Side-chain swaps in a minibinder against succinate dehydrogenase assembly factor 2

The target was succinate dehydrogenase assembly factor 2 from an uncultured Litoreibacter species.

Target sequence: MREEPRHDEPRETRVRRLKLRSMRRGIKEMDLILGGFAAAGLDGLSDADLALYDEMLSENDHDMYAWASGQAAAPDRFAALMAHVVATGGALKR

Starting binder sequence: SRERERRIMREHPAAYRVFQAQALERVRRAKRAGEPVTAEDVLEVTGEMIEYALALGGVRDRAELEEIKRVLLRRIRPEVEREIAQ

Backbone model:
């Protein structure tokens, strides 16, 4: 039925697309965290970690904020990436 | 216990909370499943996640990586132990 998606995007194009997605979130807190991270942090990710980041951005913004703030546990596959994102993208002191 | 440990905790407060929540949920998951759980097992998995996150952040020096990991796990351990005991 559905073919395995093939993202033959050049890396540079994928990074640009993910930067745009990072800056346009449904809640302000996630705009700040993801947008802050994306400015410099996406270029440092391997292709596999970019794909994981792309997958994580498909999650509900309220869920991601709960993970980022420690109010709920991130899925195991996202935990390290989310920790890196919050360490890079902004201070969640509250 | 040094100036360095205080600095590490000041520099990683949000990342700490992500790992803390993950570690506690791992305990709760094991309890819900009726499976035995030890602090050592939980902290081993959490330590692997910390290493991955630090590598993503560009920490290349092994001694620096181990120190940051050790400081974070030292802070998380009593919380994990408390959760296991409940």
């Amino acid at each position: 039925m559905r073919e395995e998606p093939r993202h033959d995007e050049p890396r540079e194009t994928r990074v640009r697309r993910l930067k745009l997605r990072s800056m346009r979130r449904g809640i302000k807190e996630m705009d700040l965290i993801l947008g802050g991270f994306a400015a410099a942090g996406l270029d440092g990710l391997s292709d596999a970690d970019l794909a994981l980041y792309d997958e994580m951005l498909s999650e509900n913004d309220h869920d991601m904020y709960a993970w980022a703030s420690g109010q709920a546990a991130a899925p195991d596959r996202f935990a390290a990436l989310m920790a890196h994102v919050v360490a890079t993208g902004g201070a969640l002191k509250r | 216990s040094r100036e360095r440990e205080r600095r590490i905790m000041r520099e990683h407060p949000a990342a700490y909370r992500v790992f803390q929540a993950q570690a506690l949920e791992r305990v709760r998951r094991a309890k819900r499943a009726g499976e035995p759980v030890t602090a050592e097992d939980v902290l081993e998995v959490t330590g692997e996640m910390i290493e991955y996150a630090l590598a993503l952040g560009g920490v290349r020096d092994r001694a620096e990586l181990e120190e940051i990991k050790r400081v974070l796990l030292r802070r998380i351990r009593p919380e994990v132990e408390r959760e296991i005991a409940q």

All structures and binding effects described here were inferred by computation, and none was measured.

1. Swapping Arg74 to Ala in the binder's third helix was predicted to be tolerated, with no real gain, so the starting design remained the incumbent, the best so far. Neither side chain made a lasting contact with the target, which probably explains the indifference.

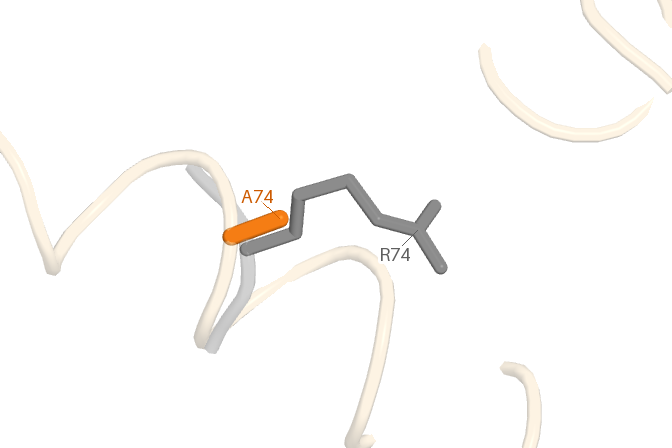
Arg74 to Ala, with the old side chain gray and the new one orange; target residues, blue in the close-ups, are too distant to appear here. These views use one predicted model apiece and draw its polar contacts as dashes; a bond that most other predictions lack is treated as absent in the text.

2. Glu48 to Arg, in the binder's second helix, was predicted to boost binding, and this variant became the incumbent. Neither residue steadily touched the target, so the charge reversal presumably acted indirectly. Elsewhere, binder Ala14 gained packing against target Ala87, and binder Val18 and Phe19 against target Ala79, while other contacts lapsed.

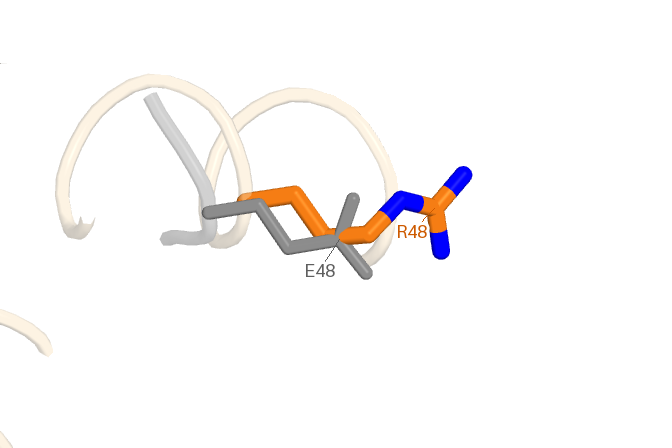
Glu48 to Arg, with no target residue near enough to draw.

3. The calculation strongly disfavored Gln22 to Tyr, Arg26 to Glu and Met49 to Leu together. In the incumbent, Gln22 hydrogen-bonded to the backbone of target Ala74, Arg26 formed a salt bridge with target Asp76, and Met49 grazed the surface nearby. The variant could not be placed reliably on the target. An acid facing Asp76 may have been repelled, but no single swap could be blamed.

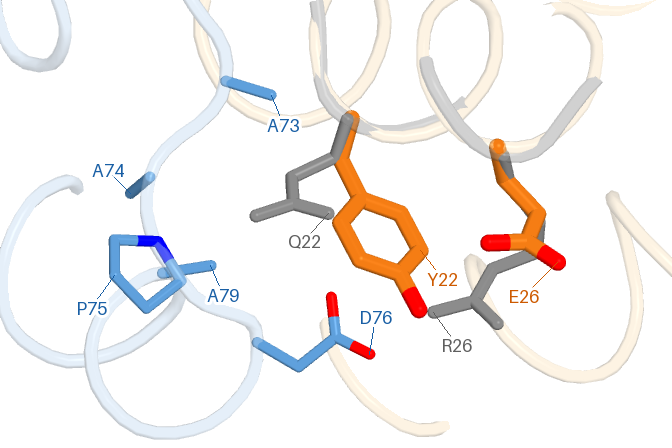
Gln22 to Tyr and Arg26 to Glu, overlaid on the earlier design's pose near target Ala74, Asp76 and Ala79.

4. Combining Ala15 to Val, Tyr52 to Lys and Leu56 to His was predicted to be very damaging. Binder Tyr52 had hydrogen-bonded to target Asp49 and lain against it and Ala80, whereas lysine merely brushed Ala80. Binder His56 touched target Ala80 and made a backbone hydrogen bond with His84, but lost leucine's contact with Leu81. Contacts at position 15 hardly changed, which pointed toward the second helix as the source of the cost.

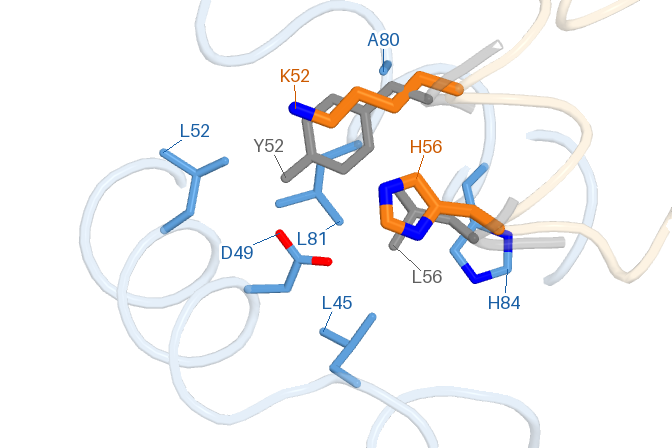
Leu56 to His and Tyr52 to Lys beside target Asp49, Ala80, Leu81 and His84.

5. This step joined Val18 to Tyr, Arg26 to Lys and Met49 to Trp, and was predicted to diminish binding sharply. Binder Val18 had rested on target Ala79 and Ala83, and Arg26 had paired with target Asp76. No dependable pose emerged, so the new contacts were unknown. Two bulky rings may have been hard to fit against a closely approaching, alanine-rich helix.

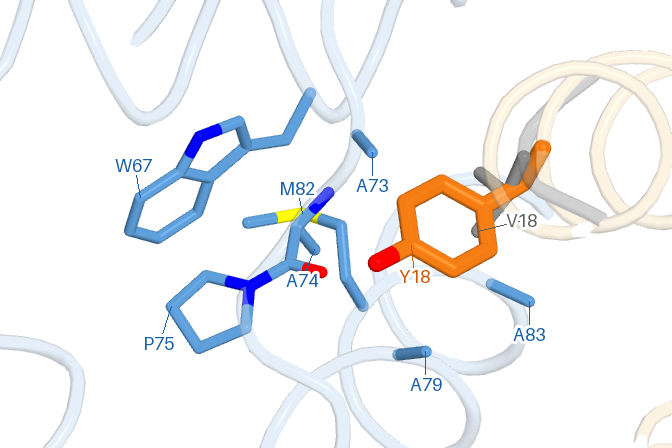
Val18 to Tyr, overlaid on the earlier design's pose among target Trp67, Ala79, Met82 and Ala83.

6. Arg17 to Gln, Ala21 to Thr and Gly57 to Ala were jointly disfavored by the calculation. Binder Thr21 added a hydrogen bond to the backbone of target Gly70 and spread onto Ala72 and Ala73 in the same loop. However, the shorter Gln17 gave up arginine's packing against target Ser69, and position 57 still only skimmed target His84. An extra hydrogen bond was thus no guarantee of a better prediction.

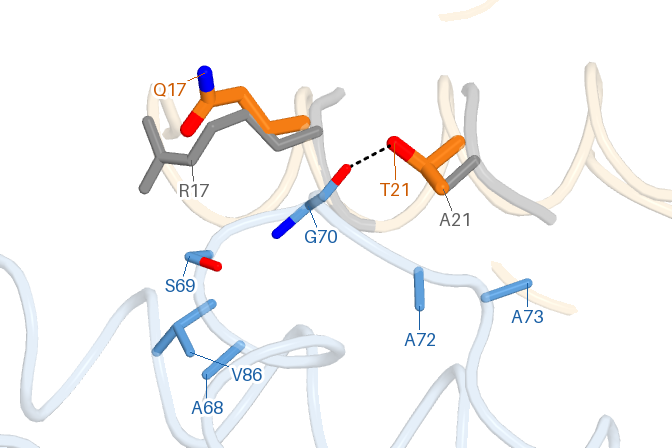
Ala21 to Thr and Arg17 to Gln near target Ser69, Gly70, Ala72 and Ala73.

7. On its own, Ala14 to Pro was predicted to diminish binding. This first-helix position kept its contact with target Val86 but lost Ala87, and binder Phe19 came away from target Ala79 and Ala80. Proline restricts the backbone, so it may have altered how the helix sat.

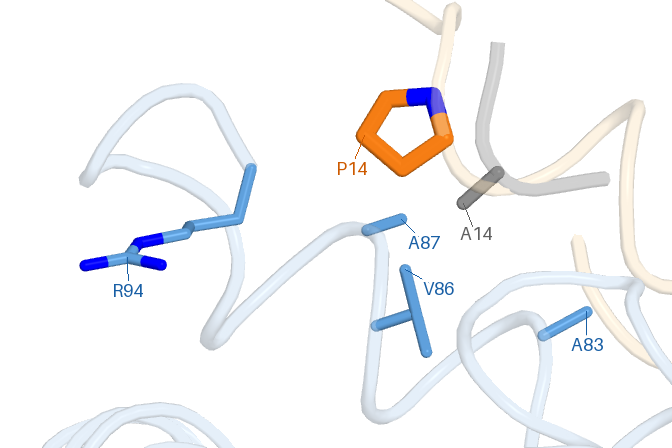
Ala14 to Pro beside target Ala83, Val86 and Ala87.

8. The single swap Gln22 to Asp was strongly disfavored by the calculation. Glutamine had hydrogen-bonded to the backbone of target Ala74 and packed against Ala79; with aspartate, the binder's placement became uncertain. Aspartate is shorter, lacks the amide's hydrogen-bond donor and would bring negative charge near target Asp76, any of which could have mattered.

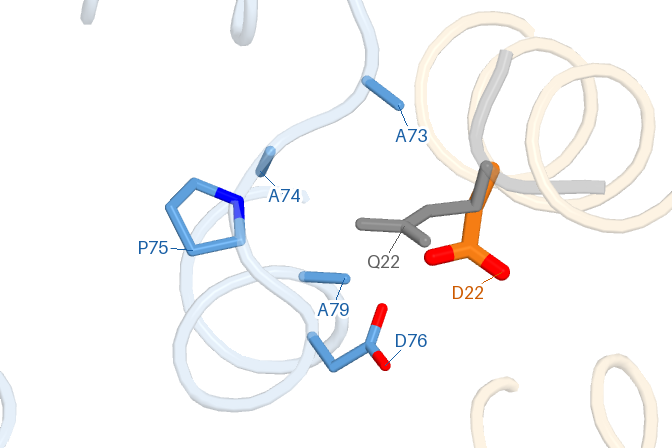
Gln22 to Asp with target Ala74, Asp76 and Ala79.

9. Met49 to Ile left predicted binding about level, and the incumbent stayed. The branched side chain settled against target Ala79 and Ala80, which methionine had only grazed. Meanwhile binder Val18 and Phe19 lost their contact with Ala79, so packing appeared to have been redistributed with no net benefit.

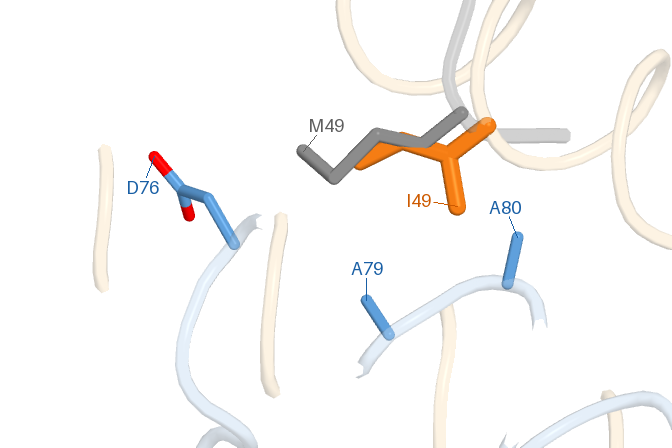
Met49 to Ile facing target Asp76, Ala79 and Ala80.

10. Changing Glu11 to Lys in the first helix was predicted to be damaging. Neither residue held a contact with the target. Packing shifted elsewhere, but much as it had in the neutral step 9, so the contacts did not explain this outcome.

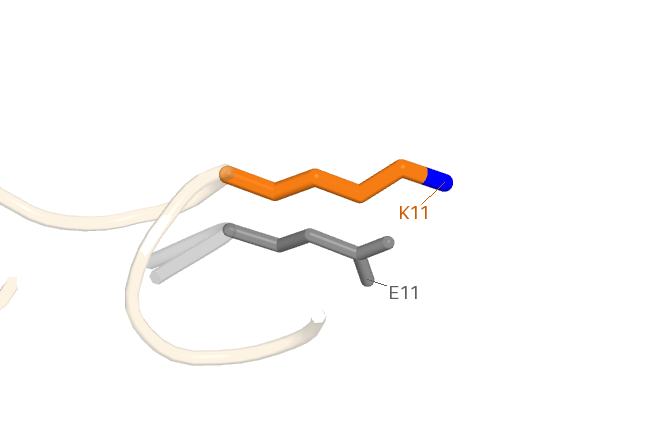
Glu11 to Lys, with no target residue within drawing distance.

11. Phe19 to Met was predicted to be tolerated, though it did not displace the incumbent. Methionine preserved the packing against target Ala79 and Ala80 while letting go of Ala83, and binder Arg17 picked up target Gly70. A flexible nonpolar chain apparently could stand in for the aromatic ring.

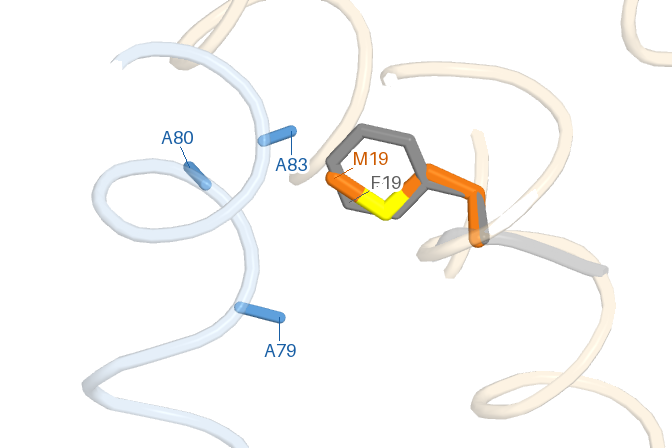
Phe19 to Met against target Ala79, Ala80 and Ala83.

12. Together, Arg17 to Lys, Phe19 to Ile and Ala21 to Asn were predicted to diminish binding greatly. Binder Asn21 hydrogen-bonded to the backbone of target Gly70, but Lys17 lost target Ser69, and Ile19 retained only target Ala83. The bond from binder Gln22 to the target Ala74 backbone also vanished. That loss may have been important, and it showed how swaps can disturb an unchanged neighbor.

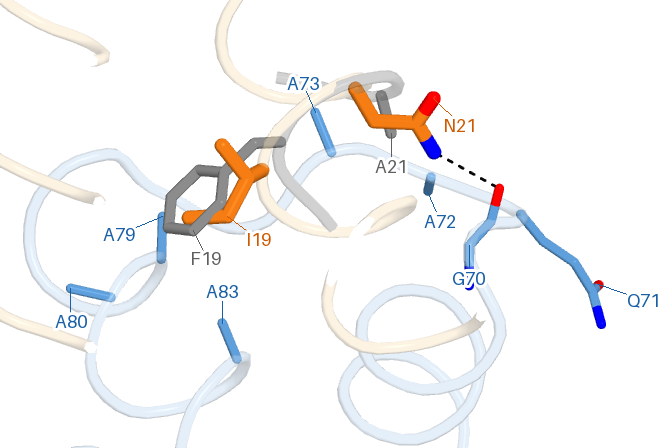
Ala21 to Asn and Phe19 to Ile near target Gly70, Ala73, Ala79 and Ala83.

13. The combination of Ala14 to Pro, Met49 to Ile and Tyr52 to Arg was predicted to be advantageous, and all three joined Arg48 in the new incumbent. Binder Arg52 replaced tyrosine's hydrogen bond to target Asp49 with a salt bridge while still lying against Ala80. Ile49 packed against target Ala79 and Ala80, Pro14 kept target Val86, and binder Val18 reached target Ala68 and Met82. Since the proline alone had been disfavored and the isoleucine neutral, the salt bridge was a plausible source of the gain. Arg52 was never tried alone, however, and the swaps may have cooperated.

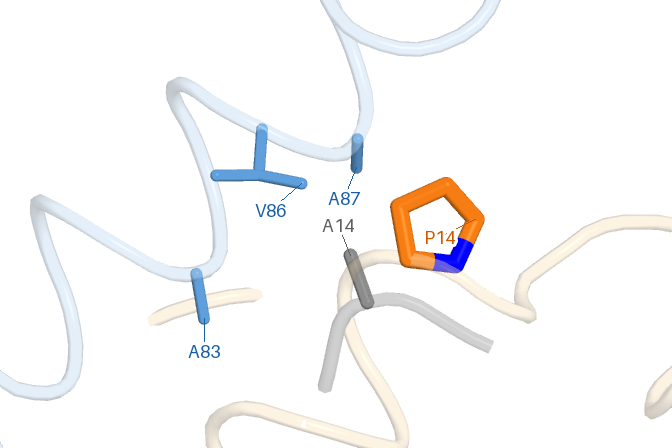
Ala14 to Pro with target Ala83, Val86 and Ala87.

14. Against this incumbent, Gln22 to Met, Arg26 to Gln and Leu56 to Val were heavily disfavored by the calculation. Binder Met22 still lay along the target loop, but its side chain could not supply the hydrogen bond to Ala74. The smaller Val56 kept target His84 and lost Asp49 and Leu81, and the whole pose moved. Arg26 had by now only grazed target Asp76, making the other two swaps likelier causes.

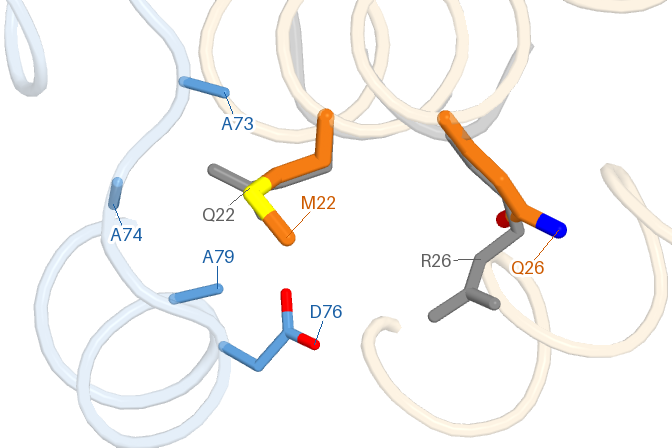
Gln22 to Met and Arg26 to Gln beside target Ala73, Ala74, Asp76 and Ala79.

15. A variant carrying Ala21 to His, Ile49 to Asp and Gly57 to Ser was predicted to be severely damaging. Binder His21 gained a hydrogen bond to the backbone of target Gly70, and Ser57 gained one to target His84. The binder's new Asp49, however, scarcely reached target Ala79 and Ala80, and binder Arg17 and Val18 lost packing. Putting a charge over that nonpolar patch may have outweighed the added bonds.

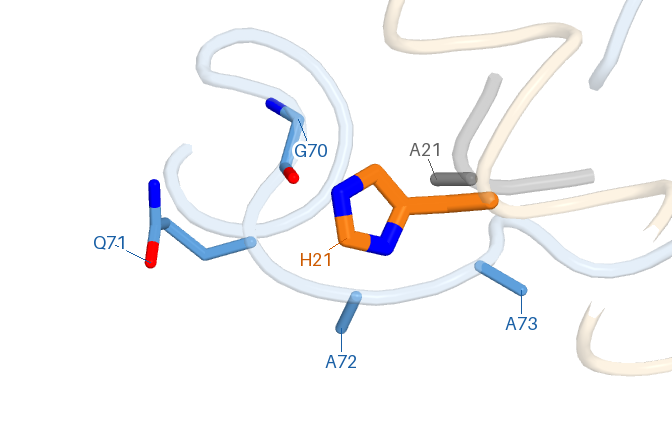
Ala21 to His along target Gly70, Gln71, Ala72 and Ala73.

16. The calculation disfavored the set Arg17 to Asn, Val18 to Met and Gly57 to Ser. Binder Met18 kept valine's contacts and extended to target Trp67 and Val86, while Ser57 again bonded to target His84. The visible loss was at position 17, where asparagine no longer packed against target Ser69. Steps 6 and 12 shared that loss, hinting that arginine's reach was useful, though none of these steps isolated it.

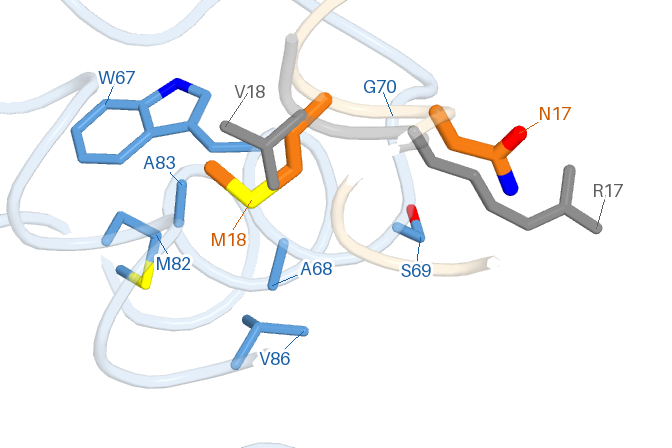
Val18 to Met and Arg17 to Asn among target Trp67, Ser69, Met82 and Val86.

17. By itself, Leu56 to Asp was predicted to diminish binding steeply. Leucine had packed against target Asp49, Leu81 and His84. Aspartate held on to His84, adding a backbone hydrogen bond, but left Leu81 and put its negative charge close to target Asp49. Repulsion and lost hydrophobic contact probably both contributed.

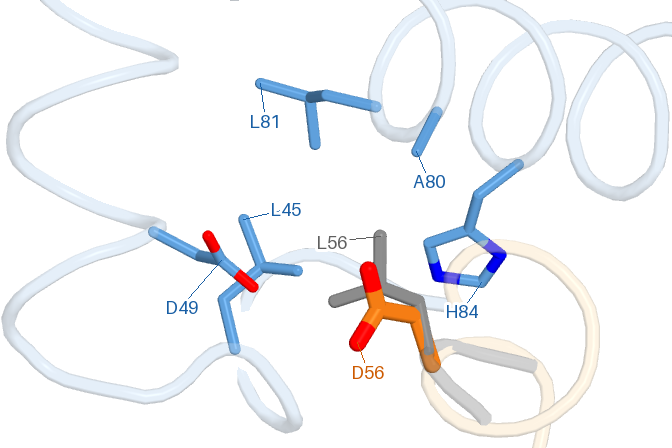
Leu56 to Asp near target Asp49, Leu81 and His84.

18. Ile49 to Lys was predicted to be highly damaging. Lysine formed a salt bridge with target Asp76 but abandoned Ala79 and Ala80, and binder Val18 and Gln22 also lost some packing. Read alongside step 15, this suggested that the position suited a nonpolar side chain better than a charge of either sign.

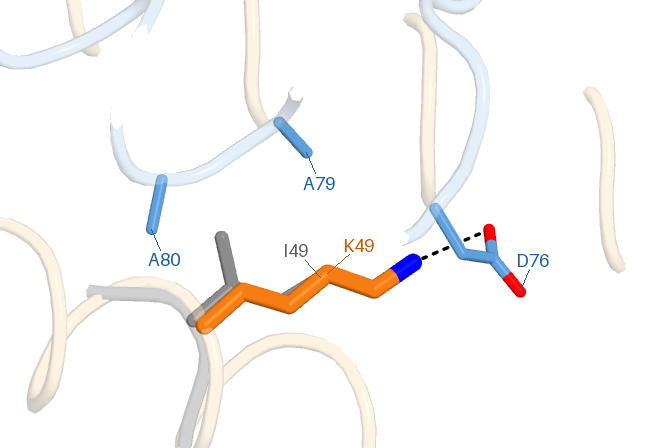
Ile49 to Lys with target Asp76, Ala79 and Ala80.

The best design overall was the incumbent from step 13, which carried Ala14 to Pro, Glu48 to Arg, Met49 to Ile and Tyr52 to Arg. The calculation strongly favored it over the start and modelled its interface with confidence.

Final binder sequence: SRERERRIMREHPPAYRVFQAQALERVRRAKRAGEPVTAEDVLEVTGRIIERALALGGVRDRAELEEIKRVLLRRIRPEVEREIAQ

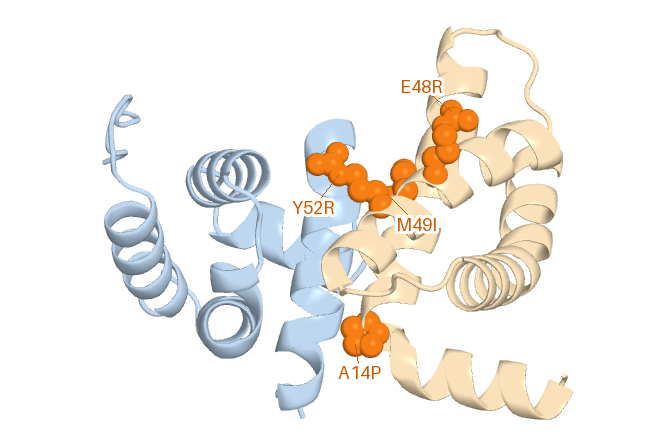
The final complex, with the target pale blue, the binder pale orange and side chains that differ from the start as orange spheres.

For this target, the predictions favored two binder helices laying nonpolar side chains against target Ala79, Ala80 and Ala83. On the binder, that meant Val18, phenylalanine or methionine at 19, isoleucine or methionine at 49, and the small Ala15 and Ala53, with Leu56 reaching target Leu81 and His84. Polar contacts bordered this patch: binder Gln22 hydrogen-bonded to the target Ala74 backbone, Arg29 paired with target Asp76, Arg52 paired with target Asp49, and Arg17 lay against target Ser69. Arginine was also favored at binder position 48, without any steady contact.

The predictions argued against aspartate at binder positions 22 and 56, charge at 49, lysine at 11, and proline at 14 without its companion swaps. Large rings at 18 and 49 and bigger polar residues at 21 were disfavored too, though they were tried only in combinations. New hydrogen bonds or salt bridges generally brought no predicted benefit when they came at the expense of the existing packing.